# A minibinder against a Bacillota (2Fe-2S) ferredoxin domain

The surface this binder covers joins a helix, the exposed edge of a β-strand and nearby loops, mixing hydrophobic side chains with lysines. It belongs to a (2Fe-2S) ferredoxin domain-containing protein from Bacillota. Every structure and outcome here comes from computation, with nothing measured at the bench.

Target sequence: MHSISICVGSSCHLKGAYDVIKEFKRLIAENSMEEQIELKACFCLGECQDGVSILVDGQIFTSLNKDKTAGFFHEHFLQA

Starting binder, 85 residues: GPYEILRQEGNYLIIRFNGREVRVPVFEARARLVSETNGIYLIEVDVSMRDRDGDDMDITVEYRTSDPNYSYDEIILEVALAFAN

The binder's strand 6 pairs with the target's strand through backbone hydrogen bonds at target A41 and F43. Its strand 5 and the following loop face the target helix bearing Y18, I21, K22 and K25, while its own helix lies over target V8, Y18, I21 and F43. Each round makes one or more swaps in the running best and is compared with it.

## Hydrophobic contacts around target Y18 and F43

Round 1 tries M57F, which is predicted to be neutral. From binder strand 6, the methionine lies along target Y18, I21, K22 and K25. The ring reaches only Y18 and I21, but binder D55 gains a salt bridge to K22 and binder A82 meets target L14. These changes may offset one another, and M57 stays.

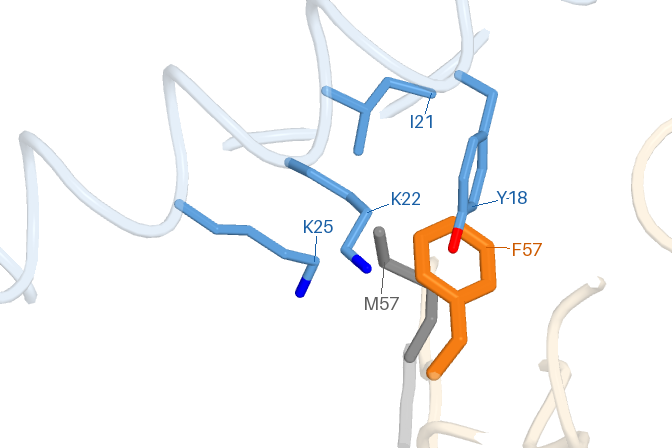
M57F beside target Y18, I21, K22 and K25, with the old side chain gray, the new one orange and target residues blue. Here and below, any dashes link polar atoms that lie close in one sampled model; the text follows the consensus of the predictions, so the two can differ.

In round 2, E74K/A82V leaves computed binding about level. Both sit in the binder's helix, where position 74 has no lasting target contact with either charge. V82 keeps alanine's contacts with target V8 and F43 and adds L14, and the bridge from binder D55 to target K22 appears again. There seems to be room for a little more bulk, but neither swap is kept.

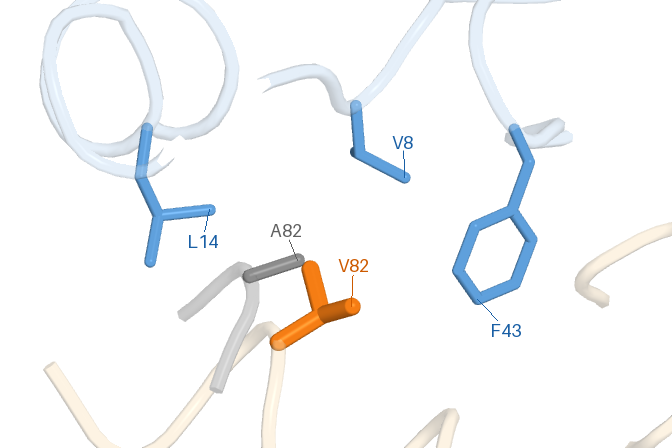
A82V with target V8, L14 and F43.

Round 3 brings M49F and a predicted gain. Both side chains rest against target Y18 from binder strand 5, but an aromatic ring may suit the flat tyrosine better than a flexible methionine does. Binder D55 now lies against target K22 and pairs with its charge, binder R52 no longer sits near the like-charged target K15, and binder E62 loses touch with target C42. The benefit could therefore be partly indirect. M49F joins the running best.

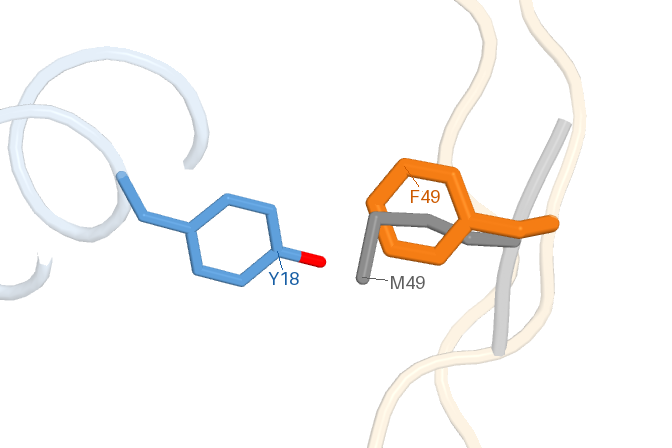
M49F next to target Y18.

## Binder strands 5 and 6

With D51I/T60V in round 4, predicted affinity falls sharply. On binder strand 5, D51 nestles against target Y18, hydrogen-bonds to it and forms a salt bridge with target K22; isoleucine only grazes Y18. Binder F49 also leaves Y18, and binder D53 loses its bridge to K22. On strand 6, V60 preserves threonine's contact with target K40 and backbone bond to target A41. Position 51 is the likelier cause, though the swaps are not separated.

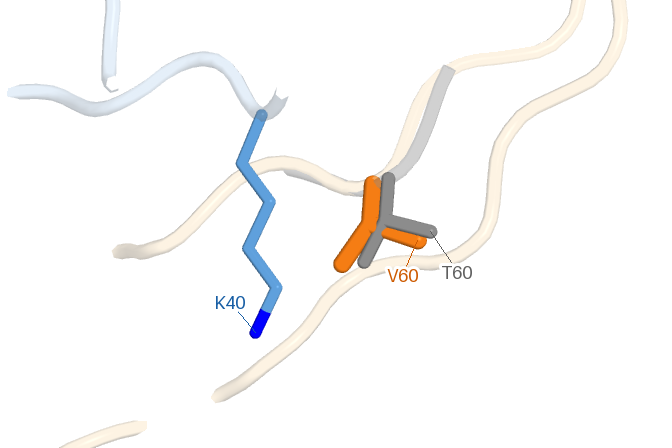
T60V alongside target K40.

Round 5 tests I59M, and it is predicted to be tolerated. This strand 6 isoleucine fits among target I21, K40 and A41. Methionine keeps those neighbours and extends to target L39, suggesting that the site accepts another hydrophobic shape without rewarding the longer reach. I59 remains.

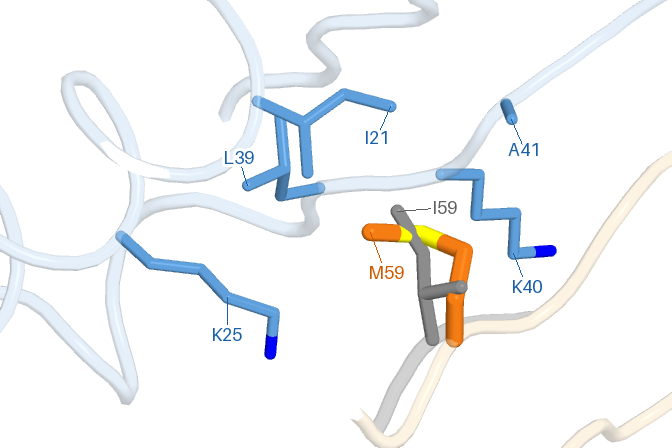
I59M among target I21, K25, L39, K40 and A41.

D55N/E62M, in round 6, gives a large predicted loss. Both swaps neutralize acids on binder strand 6: D55 pairs with target K22, and E62 with target K40 while also bonding to the backbone of target A41. The variant cannot be placed reliably on the target, so its contacts are unknown. Losing charge complementarity at both ends of the strand is a plausible explanation.

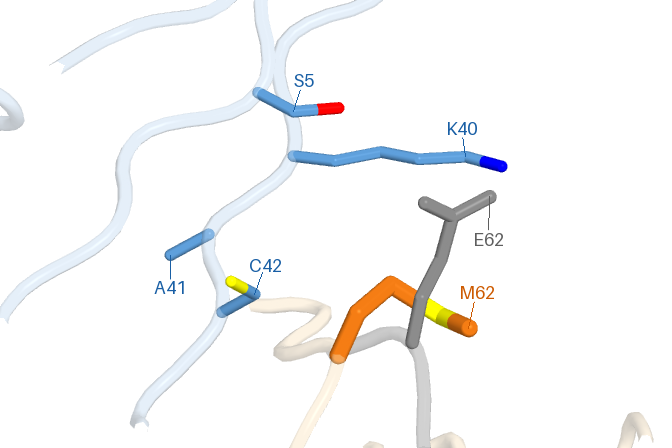
E62M near target S5, K40, A41 and C42.

Round 7 makes V61A, and computed binding goes down. From strand 6, the valine touches target A41 and F43, whereas alanine reaches only A41. The shorter side chain probably leaves a gap beside the aromatic ring. Binder R52 also returns to the vicinity of target K15, bringing positive charges together.

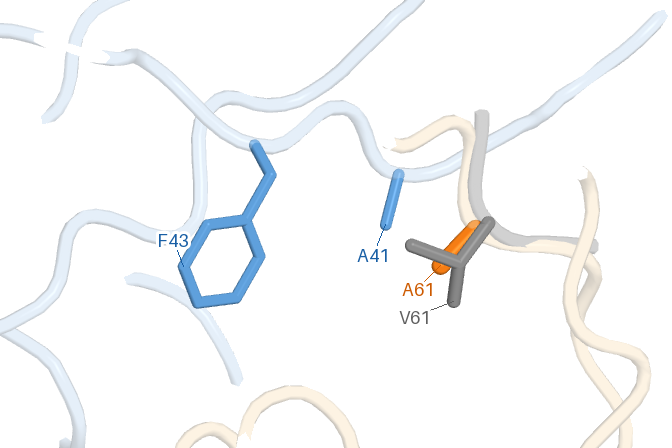
V61A with target A41 and F43.

The round 8 pair, I59V/E62R, is predicted to be severely damaging. Valine shortens the side chain that meets target I21, and arginine puts a positive charge where glutamate paired with target K40. Repulsion is a reasonable suspect, but no dependable arrangement of the complex emerges, and the effect of each swap is unresolved.

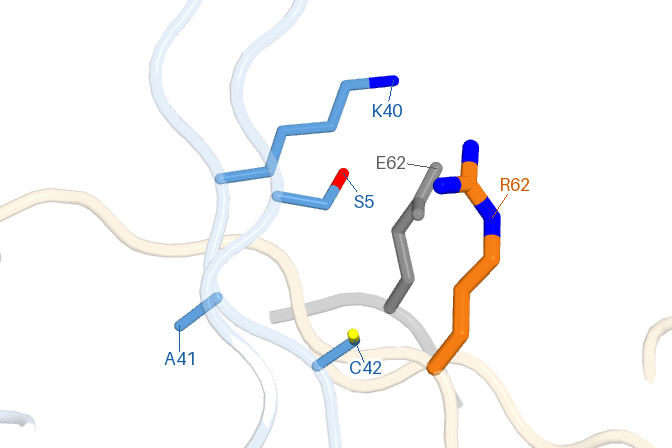
E62R near target S5, K40, A41 and C42.

In round 9, E62P alone sends predicted affinity steeply down. Again the binder's position is uncertain. Proline removes the charge that meets target K40, lacks the amide hydrogen used in strand pairing and fits poorly in a regular β-strand. This points to position 62 as important, without distinguishing its side chain from its backbone.

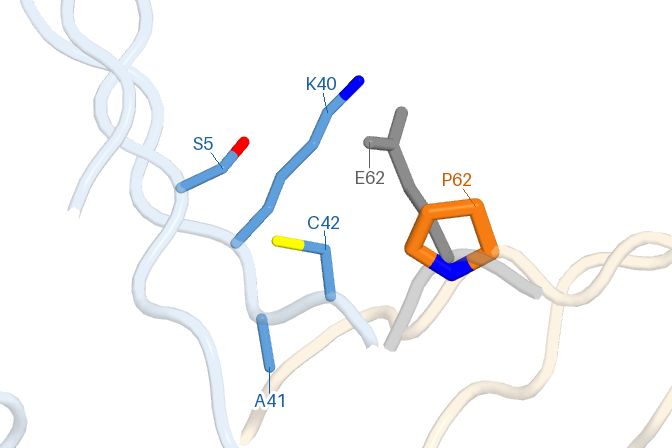
E62P near target S5, K40, A41 and C42.

## The acids facing the target's lysines

Round 10 combines D55Q/L81Y, for a predicted loss. Glutamine merely brushes target K22, where aspartate made a salt bridge. In the binder's helix, L81 has only a glancing contact with target L14 and tyrosine has no consistent partner; neighbouring A82 also loses target V8. Either the missing charge or the disturbed helix contacts could be responsible.

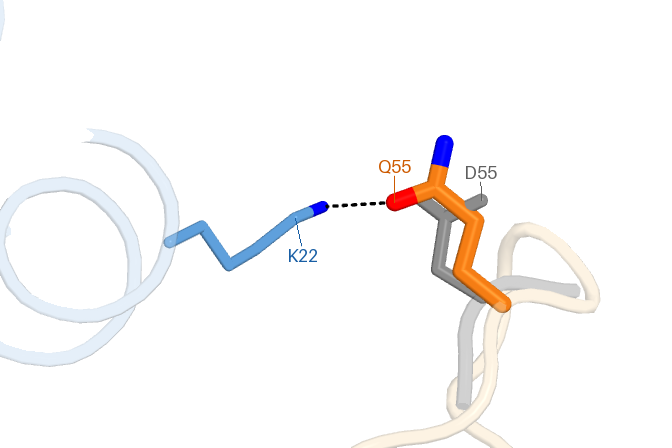
D55Q facing target K22.

D51E/E62S follows in round 11 and is predicted to be strongly deleterious. E51 retains the hydrogen bond to target Y18 and the bridge to target K22, but no longer sits snugly against Y18, and binder D53 and D55 lose their bridges to K22. S62 bonds to the backbone of target A41 and F43 and touches C42, yet gives up target K40. Strand pairing is thus not enough here. The longer acid may disrupt its neighbours, the lost K40 bridge may matter, or both.

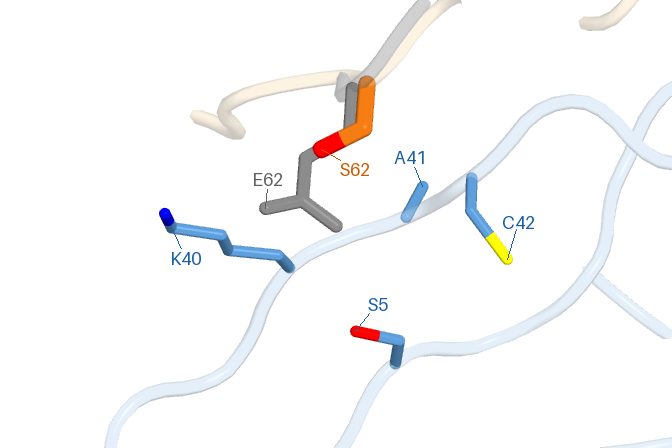
E62S with target S5, K40, A41 and C42.

Round 12 introduces D53N, and predicted affinity falls. In the binder loop between strands 5 and 6, the salt bridge to target K22 dwindles to a faint contact, and binder D55 no longer lies against that lysine. Asparagine is nearly the same size as aspartate, so the charge is probably what counts.

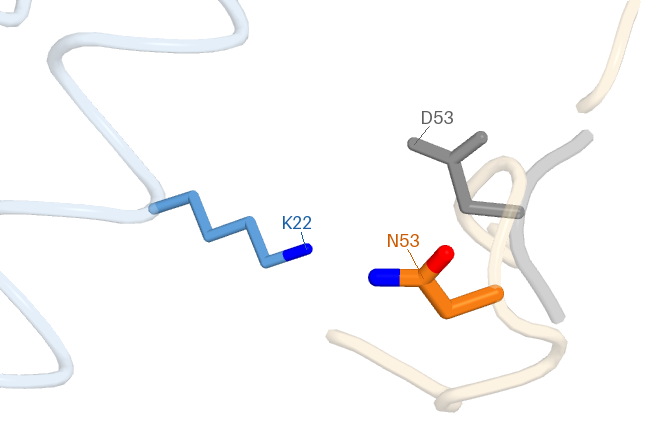
D53N facing target K22.

For D51H in round 13, computed binding drops a long way. Histidine still leans on target Y18, but loses both the hydrogen bond to it and the salt bridge to target K22. Binder D55 also loosens against K22. This single swap suggests that touching the tyrosine cannot replace the polar interactions of a short, well-placed acid.

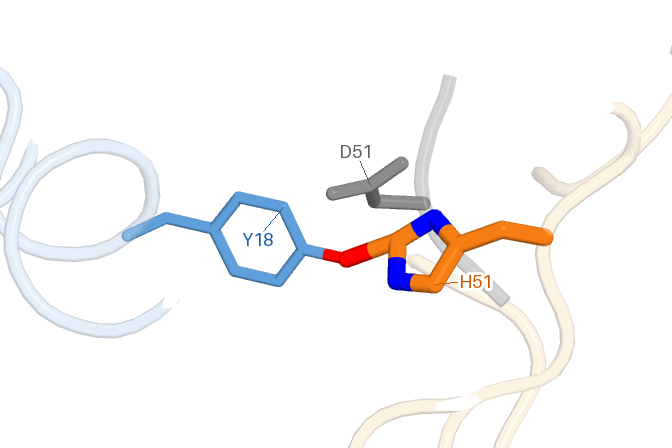
D51H beside target Y18, with the old binder laid onto the new pose.

## The binder's helix and its surroundings

A82Y, in round 14, is predicted to be deleterious. The helix alanine tucks against target V8 and F43; tyrosine keeps F43 but trades V8 for target G9. Binder D58 gains a bridge to target K25 and binder E62 touches target C42, without making up the difference. Since valine was accommodated in round 2, the ring may simply be too large.

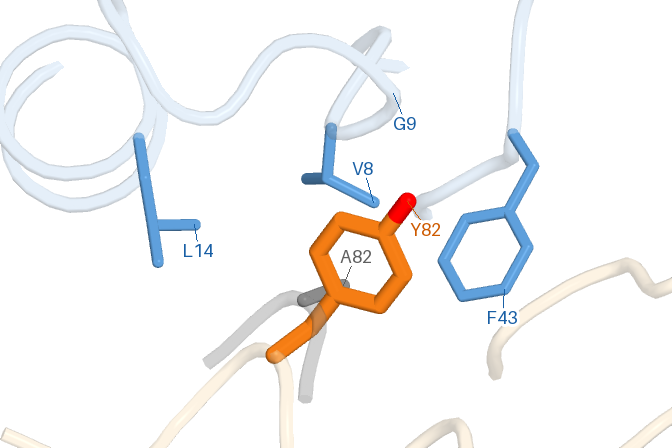
A82Y among target V8, G9, L14 and F43.

In round 15, V26L/E28D is predicted to be advantageous. Position 26 lies in a binder loop and position 28 in strand 4, and neither holds a contact with the target before or after. The contacts do not explain this result, and neither swap can be credited alone. Both enter the running best, alongside M49F.

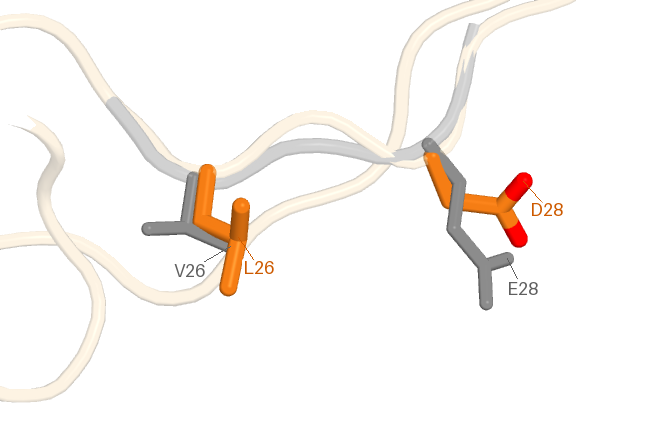
V26L and E28D, with no target residue close enough to be drawn.

Round 16 pairs E62K/A82Y and produces a heavy predicted loss. The binder shifts on the target. K62 gives up target K40 and A41, instead touching C42 and bonding to the backbone of F43. Y82 exchanges target V8 and F43 for L14, and binder F83 loses target I21. A82Y was already unfavorable by itself, and placing a lysine opposite K40 probably adds to the cost.

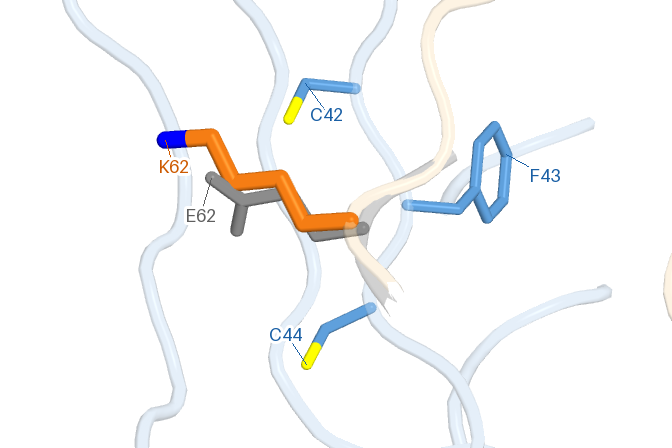
E62K with target C42, F43 and C44, the old binder laid onto the new pose.

With D51Q/E78M in round 17, predicted affinity falls far. Glutamine stays against target Y18 without aspartate's hydrogen bond or its bridge to target K22. Binder F49 loses Y18 and binder D53 loses its K22 bridge, despite new contacts elsewhere, such as binder F83 with target V8. Helix position 78 only skims target F43 in either form, so the resemblance to D51H points toward position 51.

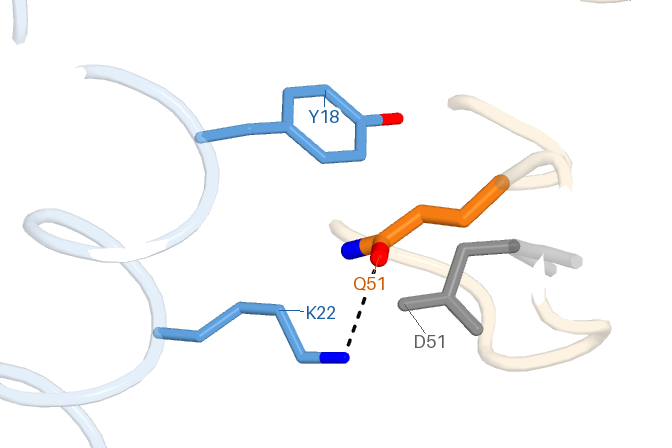
D51Q with target Y18 and K22.

Round 18 makes F83Y, which is predicted to be highly damaging. From the binder's helix, phenylalanine lies against target Y18 and I21; tyrosine retains only Y18. Binder I59 also parts from I21, although it gains target L39 and binder E62 adds a backbone bond to target F43. The added hydroxyl probably suits this hydrophobic site poorly and disturbs the fit around I21.

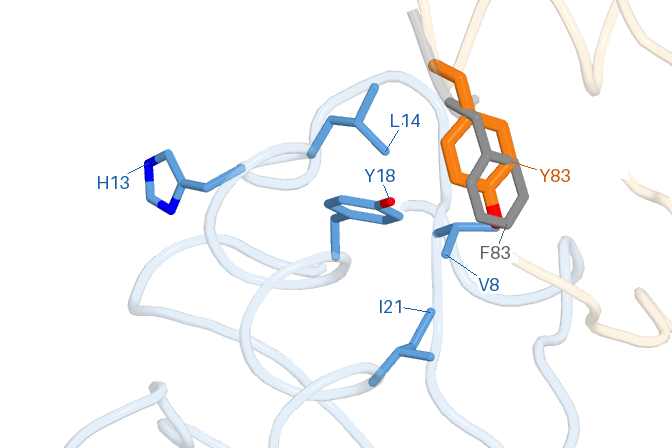
F83Y among target V8, H13, L14, Y18 and I21.

Round 19 tries V61I/A84Q, and computed binding goes down. I61 keeps valine's contacts with target A41 and F43, while loop position 84 exchanges a marginal contact with target H13 for one with L14. Binder I59 moves from target I21 to L39 and binder A82 loses target V8, though binder E62 gains a backbone bond to F43. Extra bulk may nudge the interface, but either swap could be the source.

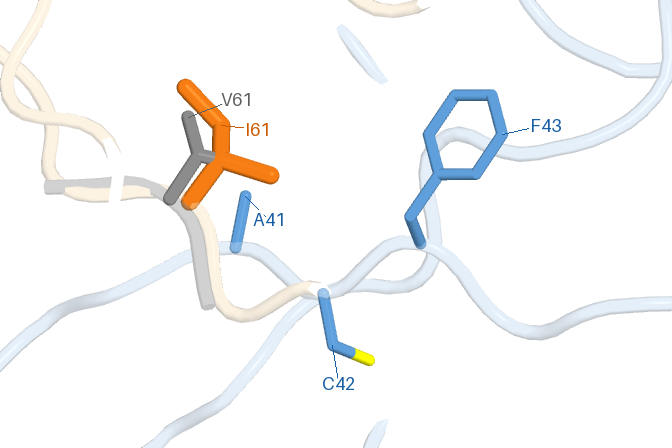
V61I with target A41, C42 and F43.

## The whole interface

The best design overall is the one from round 15, carrying V26L/E28D/M49F. It shows a large predicted gain over the start, and its interface is modelled with confidence.

Final binder: GPYEILRQEGNYLIIRFNGREVRVPLFDARARLVSETNGIYLIEVDVSFRDRDGDDMDITVEYRTSDPNYSYDEIILEVALAFAN

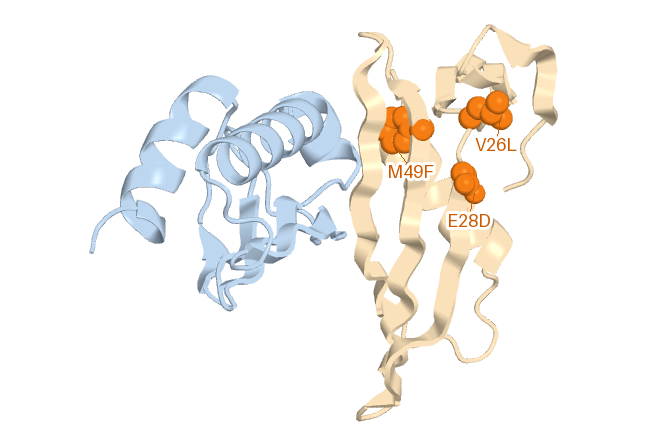
The final complex, with the target pale blue, the binder pale orange and side chains that differ from the start as orange spheres.

Along the target's helix, the predictions favor a cluster of acids around K22, supplied by binder D51, D53 and D55. D51 also hydrogen-bonds to target Y18, and every variant replacing it fares much worse, even one with glutamate. Phenylalanine is preferred to methionine at binder position 49, against Y18.

At the target's strand edge, they favor intact backbone pairing through binder T60 and E62, with glutamate facing target K40. Avoid proline at 62; neutral and positive replacements also look unfavorable, though they appear only alongside other swaps.

For the hydrophobic patches, the predictions favor a close fit: binder F83 against target Y18 and I21, V61 against A41 and F43, and a small residue at 82 against V8 and F43. Binder positions 57 and 59 accept some hydrophobic variation. Avoid tyrosine at 82 or 83, alanine at 61, and removing the negative charges that face the target's lysines.